A tryptophan on a target helix is the landmark of this site, lying beside a stretch of leucine, isoleucine and phenylalanine side chains. Farther along are an aspartate, a tyrosine and a pair of arginines. The target is a YggT family protein from Bacillales, and the starting design is a 93-residue minibinder that meets it with two helices.

Target sequence: MGSTILQFGQYIFDVYYWLILIAIFGSWFPQFQSSKVGVWVYKLVEPYLNLFRRFIPPLGAIDFSPIIALFAFRFLRGFALEGLRQSLNMIGA

Starting binder sequence: SPDVKEMYKLLKEQHEEEKELDSAEFKIASTLFEISILKMLGGDNSKELKKAFKKLAKYTKDKIKSIIELAKILKKIEKLEKKDPEAEEIANN

A model of the two together, with the target as the first chain:
Amino acid sequence: MGSTILQFGQYIFDVYYWLILIAIFGSWFPQFQSSKVGVWVYKLVEPYLNLFRRFIPPLGAIDFSPIIALFAFRFLRGFALEGLRQSLNMIGA
Amino acid sequence: SPDVKEMYKLLKEQHEEEKELDSAEFKIASTLFEISILKMLGGDNSKELKKAFKKLAKYTKDKIKSIIELAKILKKIEKLEKKDPEAEEIANN
């Protein structure tokens, strides 16, 4: 049954969305950025955020790339989950 | 078949709630953008900044509500899949 794997994929994408949100919110608080939790959050999300930093240079002192990445994540999640659903259908019921 | 009709109803409810979740996520990202702009303009205690943080809290609660509702719908779908193989086939297509 493919629905369990799809549910797990949805869960993983939602956890990653929260990590991105926490990173953006945490960027306003230096204590969080240097904390053990903050370091791990940034370590997990930086690979994704850096994709957008390659195409969206900072505008003055403000890096809007993480916010743009958050907008884009909605579409990427949708495409990835649909691709997963189709792949599971190909493998079988 | 009543089970097939119920499965279509649940799948429709799932789709509608996924749209609500997507809407909440869009509003969260938009509000983070608004907050970033307001902080750039130097208004840390402005009325506008406080309103924006309240909006962020509201939309975050909306996302959580949608996640909870989706979890309920997915459990109903899983239960119906176990009960009726024809419903299971529809859910996996």

All structures and binding outcomes here are computed predictions, with no experiment behind them. Each trial mutates the binder and is compared with the running best, initially the starting design.

## Trial 1

E25F, A29F, S36K and M40V alter helix 1. E25 pairs with target R77 and lies against Y17 and R74, A29 meets target L70 and F71, S36 grazes target W28, F64 and I67, and M40 covers target I62. The variant ranks far lower and cannot be placed reliably. A lost salt bridge, crowding or charge near nonpolar residues could each contribute.

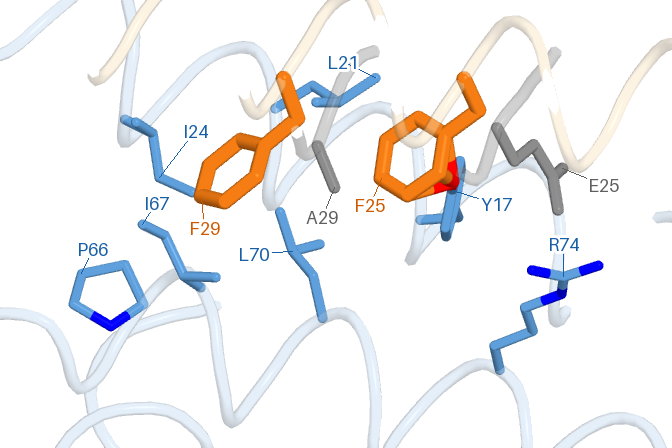
E25F and A29F near target Y17, L70 and R74, with old side chains gray, new ones orange and target residues blue. Dashes in these pictures mark polar contacts in a single prediction; some don't hold up in repeat predictions, and the text doesn't count them.

## Trial 2

Q14T, A29T and S30I in helix 1 accompany K63R in helix 2. Q14 has no lasting contact, A29 meets target L70 and F71, and S30 grazes F71. K63 pairs with target D14 and rests on Y17 and W18. Predicted affinity increases, and this becomes the running best. T29 retains F71, R63 retains D14 and Y17, and T14 and I30 make no steady contact. Binder E25 no longer sits close to target D14, which may ease repulsion, but no single mutation can be credited.

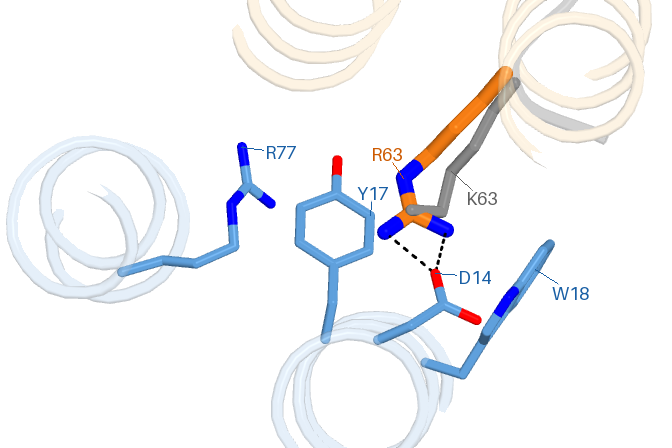
K63R with target D14, Y17, W18 and R77.

## Trial 3

D22F and R63W replace the salt-bridge partners of target R74 and D14, respectively. Computed binding goes down sharply, leaving no dependable pose. Neither ring can form an ion pair, and losing both pairs together may be too costly.

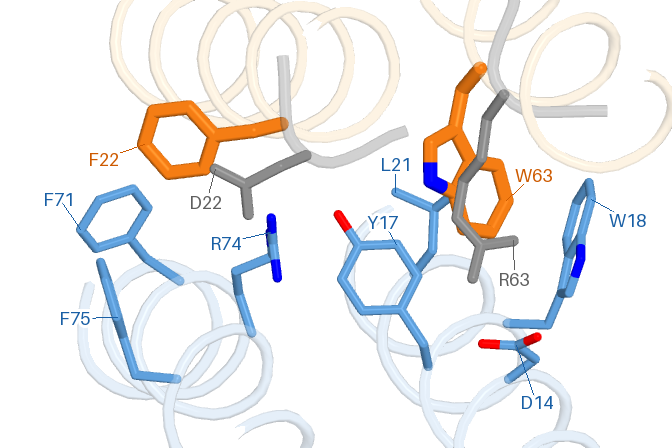
R63W and D22F near target D14, Y17, F71 and R74.

## Trial 4

L32H changes a helix 1 leucine nestled among target L21, I24, W28 and I67, while L74W changes a helix 2 leucine grazing target Q7 and Q10. The pair is predicted to be very harmful. No trustworthy pose emerges, but polar histidine is probably a poor match for that hydrophobic patch.

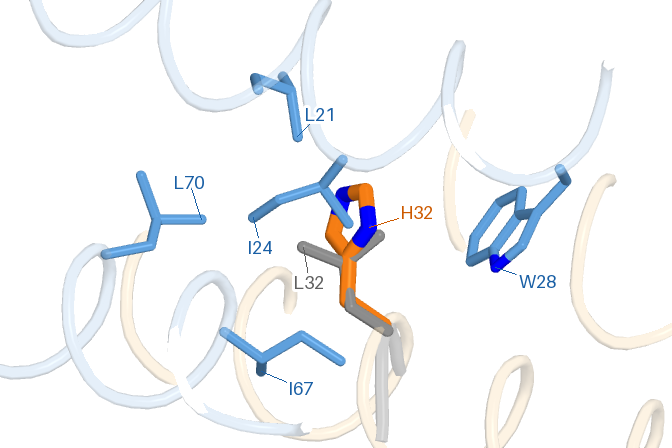
L32H, overlaid on the earlier design's pose, among target L21, I24, W28 and I67.

## Trial 5

E25W removes the glutamate that meets target Y17 and R77, and L56Y enlarges a helix 2 residue just reaching target F25. By the model, the variant is much less likely to bind. Its placement is uncertain, though exchanging a salt bridge for a bulky ring is a plausible cause.

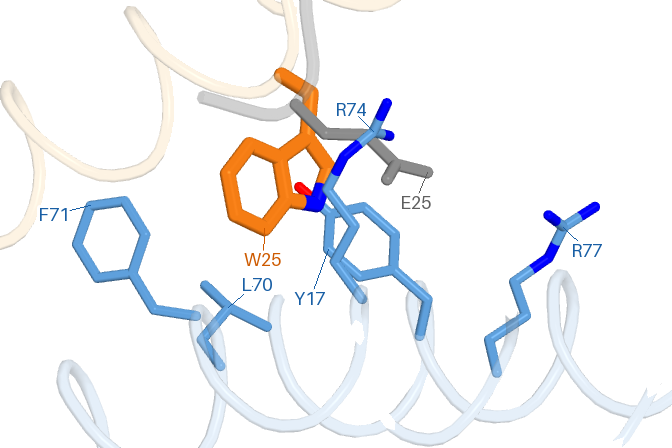
E25W beside target Y17, R74 and R77.

## Trial 6

F33R replaces a helix 1 ring lying on target F64 and I67, and L74F alters the light contact with target Q7 and Q10. Predicted affinity decreases steeply, with no settled pose. Arginine probably brings an unpartnered charge onto a nonpolar surface.

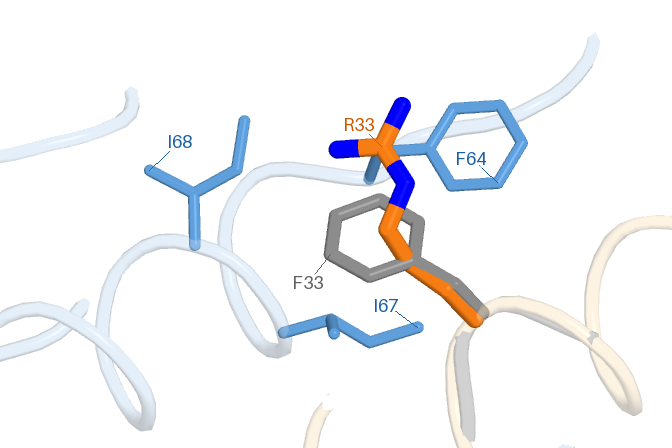
F33R, overlaid on the earlier design's pose, with target F64, I67 and I68.

## Trial 7

E25L and R63N remove the charges paired with target R77 and D14. They come with I37M and I64F, whose isoleucines respectively graze target F64 and rest on target W18. The design ranks far lower and has no reliable pose. The missing salt bridges are likely contributors, although the mutations cannot be separated.

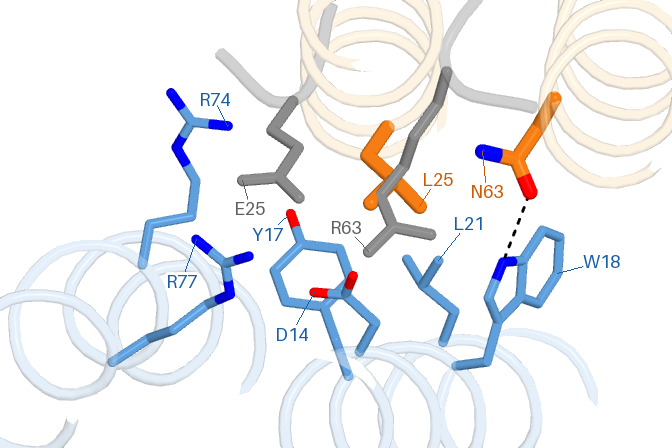
E25L and R63N near target D14, Y17 and R77.

## Trial 8

E25K, F26W, K39E and M40S all fall in helix 1, where the old residues meet target Y17 and R77, F71, W28, and I62, respectively. Computed binding goes far down, and the new contacts are unresolved. Among several possible causes, K25 would face the positive charge of target R77.

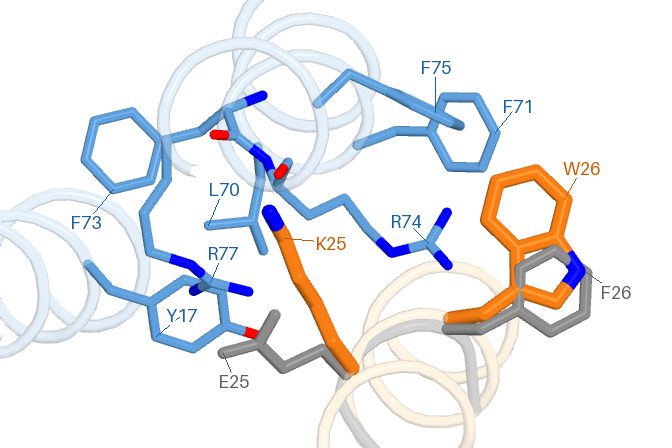
E25K and F26W, overlaid on the earlier design's pose, near target F71, R74 and R77.

## Trial 9

L32Q and I35V change residues that both lean on target W28, with L32 also reaching L21, I24 and I67. Together they are predicted to be strongly harmful, and no convincing complex forms. As with histidine, a polar group at position 32 may be costly to bury.

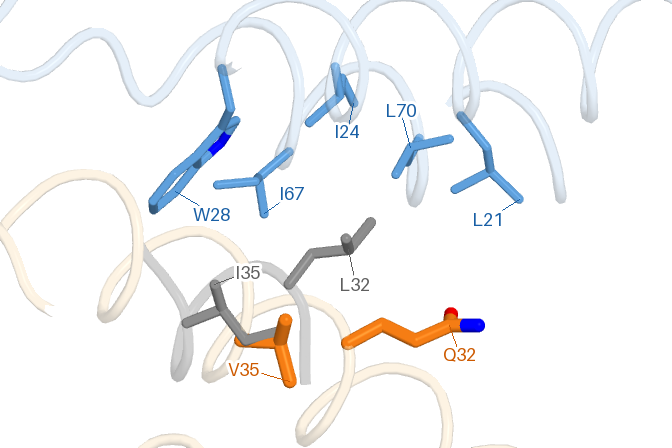
L32Q and I35V beside target L21, I24, W28 and I67.

## Trial 10

K39E reverses the charge of a lysine lying against target W28, and R63H shortens the partner of target D14 and Y17. The model finds binding much less likely and offers no firm pose. Mostly neutral histidine would pair weakly with D14, and glutamate may suit a tryptophan ring less than lysine does.

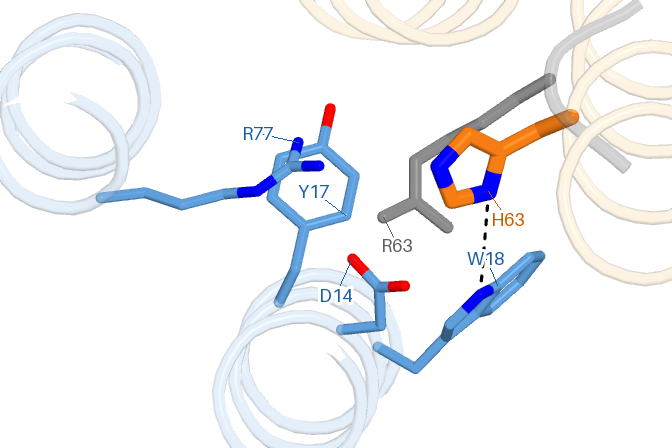
R63H with target D14, Y17, W18 and R77.

## Trial 11

D22G and R63F replace the residues paired with target R74 and D14. Predicted affinity decreases greatly, and the binder's position is undetermined. Beyond the lost ion pairs, glycine may loosen helix 1.

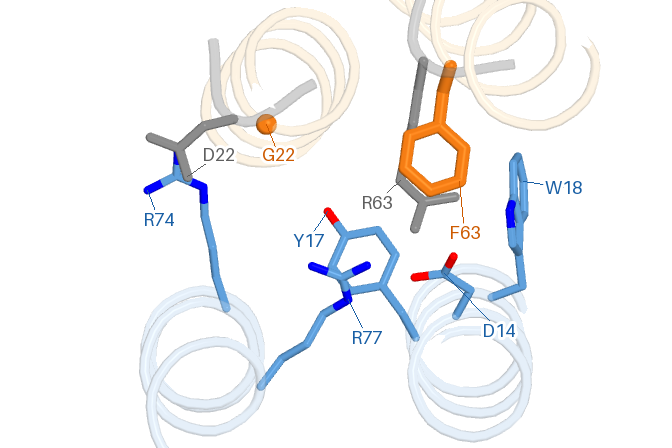
R63F and D22G near target D14, Y17 and R74.

## Trial 12

F26K replaces the ring touching target F71, while R63V replaces the arginine at target D14 and Y17. This variant ranks far below the running best, without a credible pose. Valine's inability to pair with D14 could matter, as could a new positive charge near target R74.

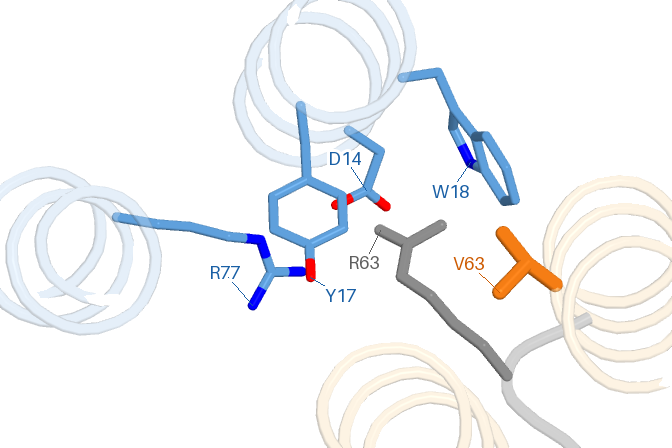
R63V with target D14, Y17, W18 and R77.

## Trial 13

E25L and R63Y change residues that both touch target Y17 and pair with R77 and D14, respectively. Computed binding goes down heavily. No pose is dependable, but the result suggests that nonpolar contact does not readily substitute for these salt bridges.

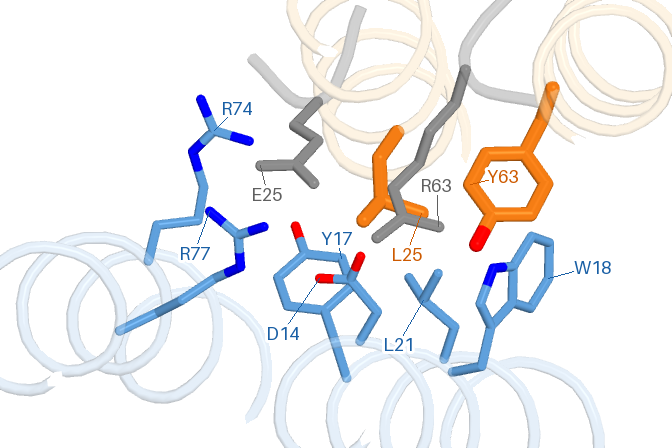
E25L and R63Y around target D14, Y17 and R77.

## Trial 14

F33A trims the ring on target F64 and I67, and I35A trims a contact with target W28. The design ranks lower. A35 still meets W28, but A33 only grazes I67, and binder L32 loses W28 and I67. Reduced hydrophobic burial probably outweighs the contacts gained by binder E25 with target R74 and binder I28 with target L21.

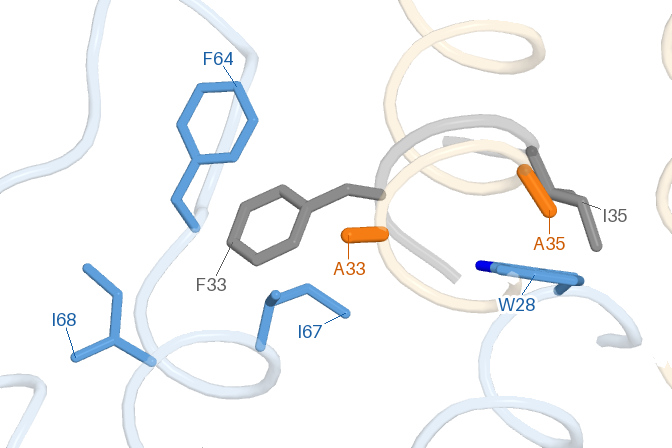
F33A and I35A with target W28, F64 and I67.

## Trial 15

D22F removes the aspartate paired with target R74, and I67V shortens a helix 2 residue grazing target D14. The pair is predicted to be helpful and joins the running best. F22 lies against target F71, R74 and F75, and V67 settles against D14. Binder E25 switches from target R77 to R74, binder E18 pairs with R77, and binder R63 is no longer close to R77. Added packing and rearranged charges may explain the gain, which also points to R63W as the likelier problem in trial 3.

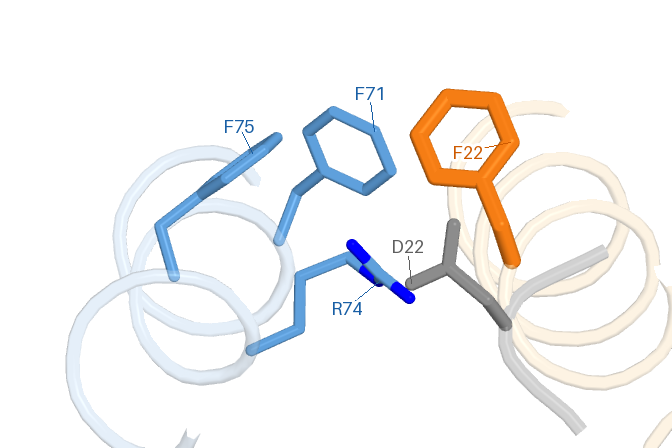
D22F with target F71, R74 and F75.

## Trial 16

F22S, E25M, K39E and R63F span the interface. F22 touches target F71, R74 and F75, E25 meets target Y17 and R74, K39 lies on target W28, and R63 meets target D14 and Y17. Predicted affinity is about unchanged, and the running best stays. The binder, however, docks differently: M25 and F63 both meet target F64 and I67, E39 pairs with target R74, and S22 grazes W28. The tie therefore does not show that the earlier pose tolerates these mutations.

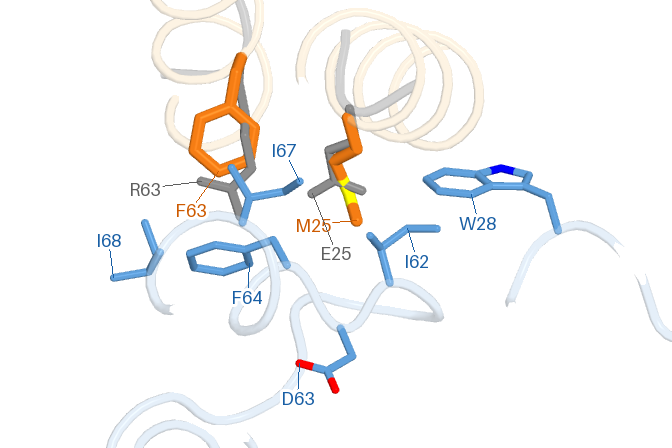
E25M and R63F near target W28, I62, F64 and I67, with the old binder overlaid on the new pose.

## Trial 17

I28M changes a helix 1 residue skimming target Y17, L21 and L70, and E78M changes a helix 2 residue resting on target S3. The mutations are predicted to be harmless but bring no clear gain and are not kept. M28 sits more closely against Y17 and L21, and M78 retains S3, suggesting that both positions have some latitude.

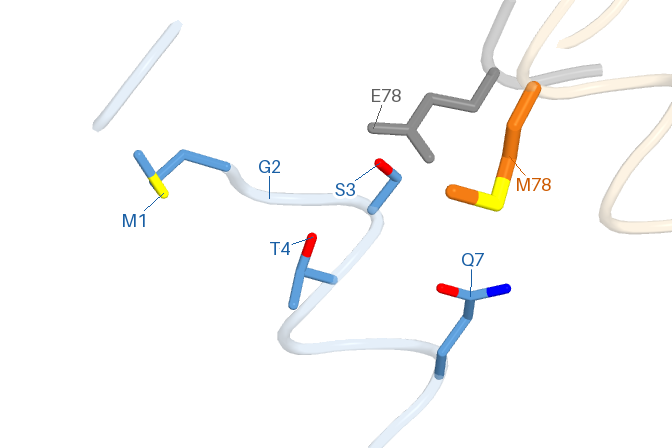
E78M near target S3, T4 and Q7.

## Trial 18

F26D replaces the ring on target F71, and A71N changes a helix 2 residue with no steady contact. Computed binding goes up, making this the running best. D26 forms a salt bridge with target R74, while N71 stays unengaged. Binder E25 regains target R77 as binder E18 loses it, and binder F22 leaves F71. The added attraction to R74 is the likely benefit, although F26D is not tested alone.

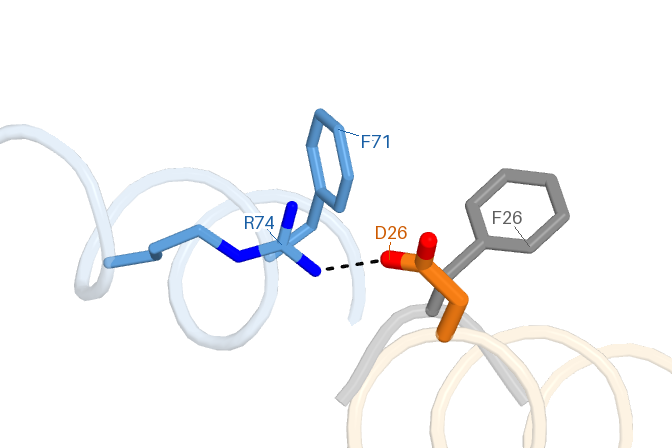
F26D with target F71 and R74.

## Trial 19

L74F enlarges a residue grazing target Q10, and E78N replaces one hydrogen-bonded to target Q7. The variant ranks about level and is not carried forward. F74 rests on Q7 and Q10, and N78 keeps the hydrogen bond, so extra packing at this edge seems to add little. The tolerance of L74F also suggests that F33R drove the loss in trial 6.

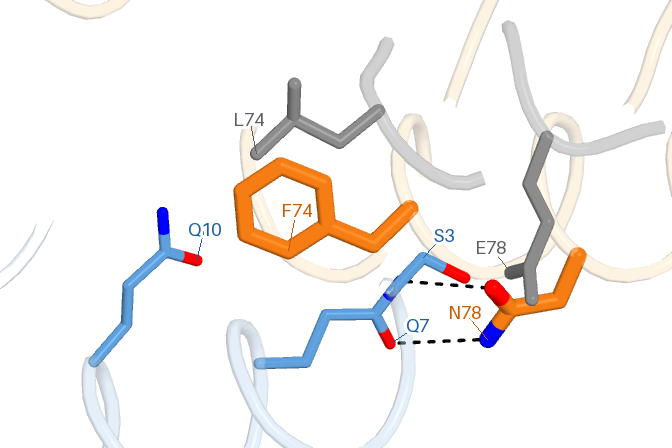
E78N and L74F with target S3, Q7 and Q10.

## The best design

The overall best comes from trial 18 and carries Q14T, D22F, F26D, A29T, S30I, K63R, I67V and A71N. It ranks far higher than the start, and its interface is predicted with confidence.

Final binder sequence: SPDVKEMYKLLKETHEEEKELFSAEDKITITLFEISILKMLGGDNSKELKKAFKKLAKYTKDRIKSVIELNKILKKIEKLEKKDPEAEEIANN

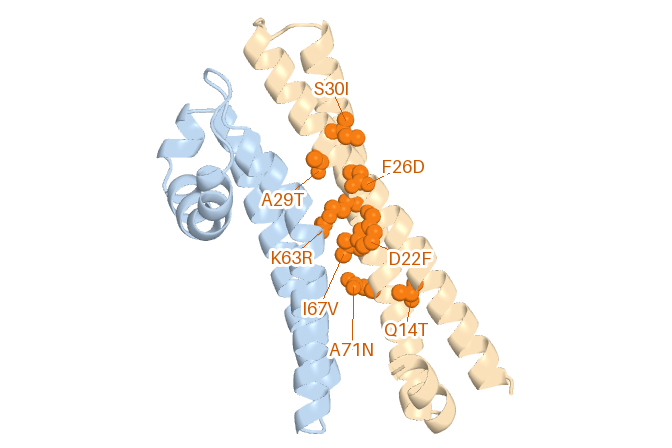
The whole final complex, with the target pale blue, the binder pale orange and side chains that differ from the start as orange spheres.

## What the predictions favor

Around target W28, L21, I24, F64 and I67, the predictions favor substantial hydrophobic side chains, led by binder L32 and F33. Binder I35, K39 and F53 also border W28, while binder T60 and I64 cover target W18, though their individual contributions are untested.

At the charged end, the predictions favor complementary partners: binder E25 for target R74 and R77, binder D26 for R74, and a long positive side chain at 63 for target D14. Not every salt bridge is needed, since the best design has phenylalanine at 22 lying against R74. Binder positions 28, 74 and 78 appear more permissive.

The changes to avoid, all inferred from combined mutations, are polar residues at 32, a charged or very small residue at 33, and loss of the negative charge at 25 or the positive charge at 63. Every variant that gives up either charge ranks far lower or is modelled in a different pose.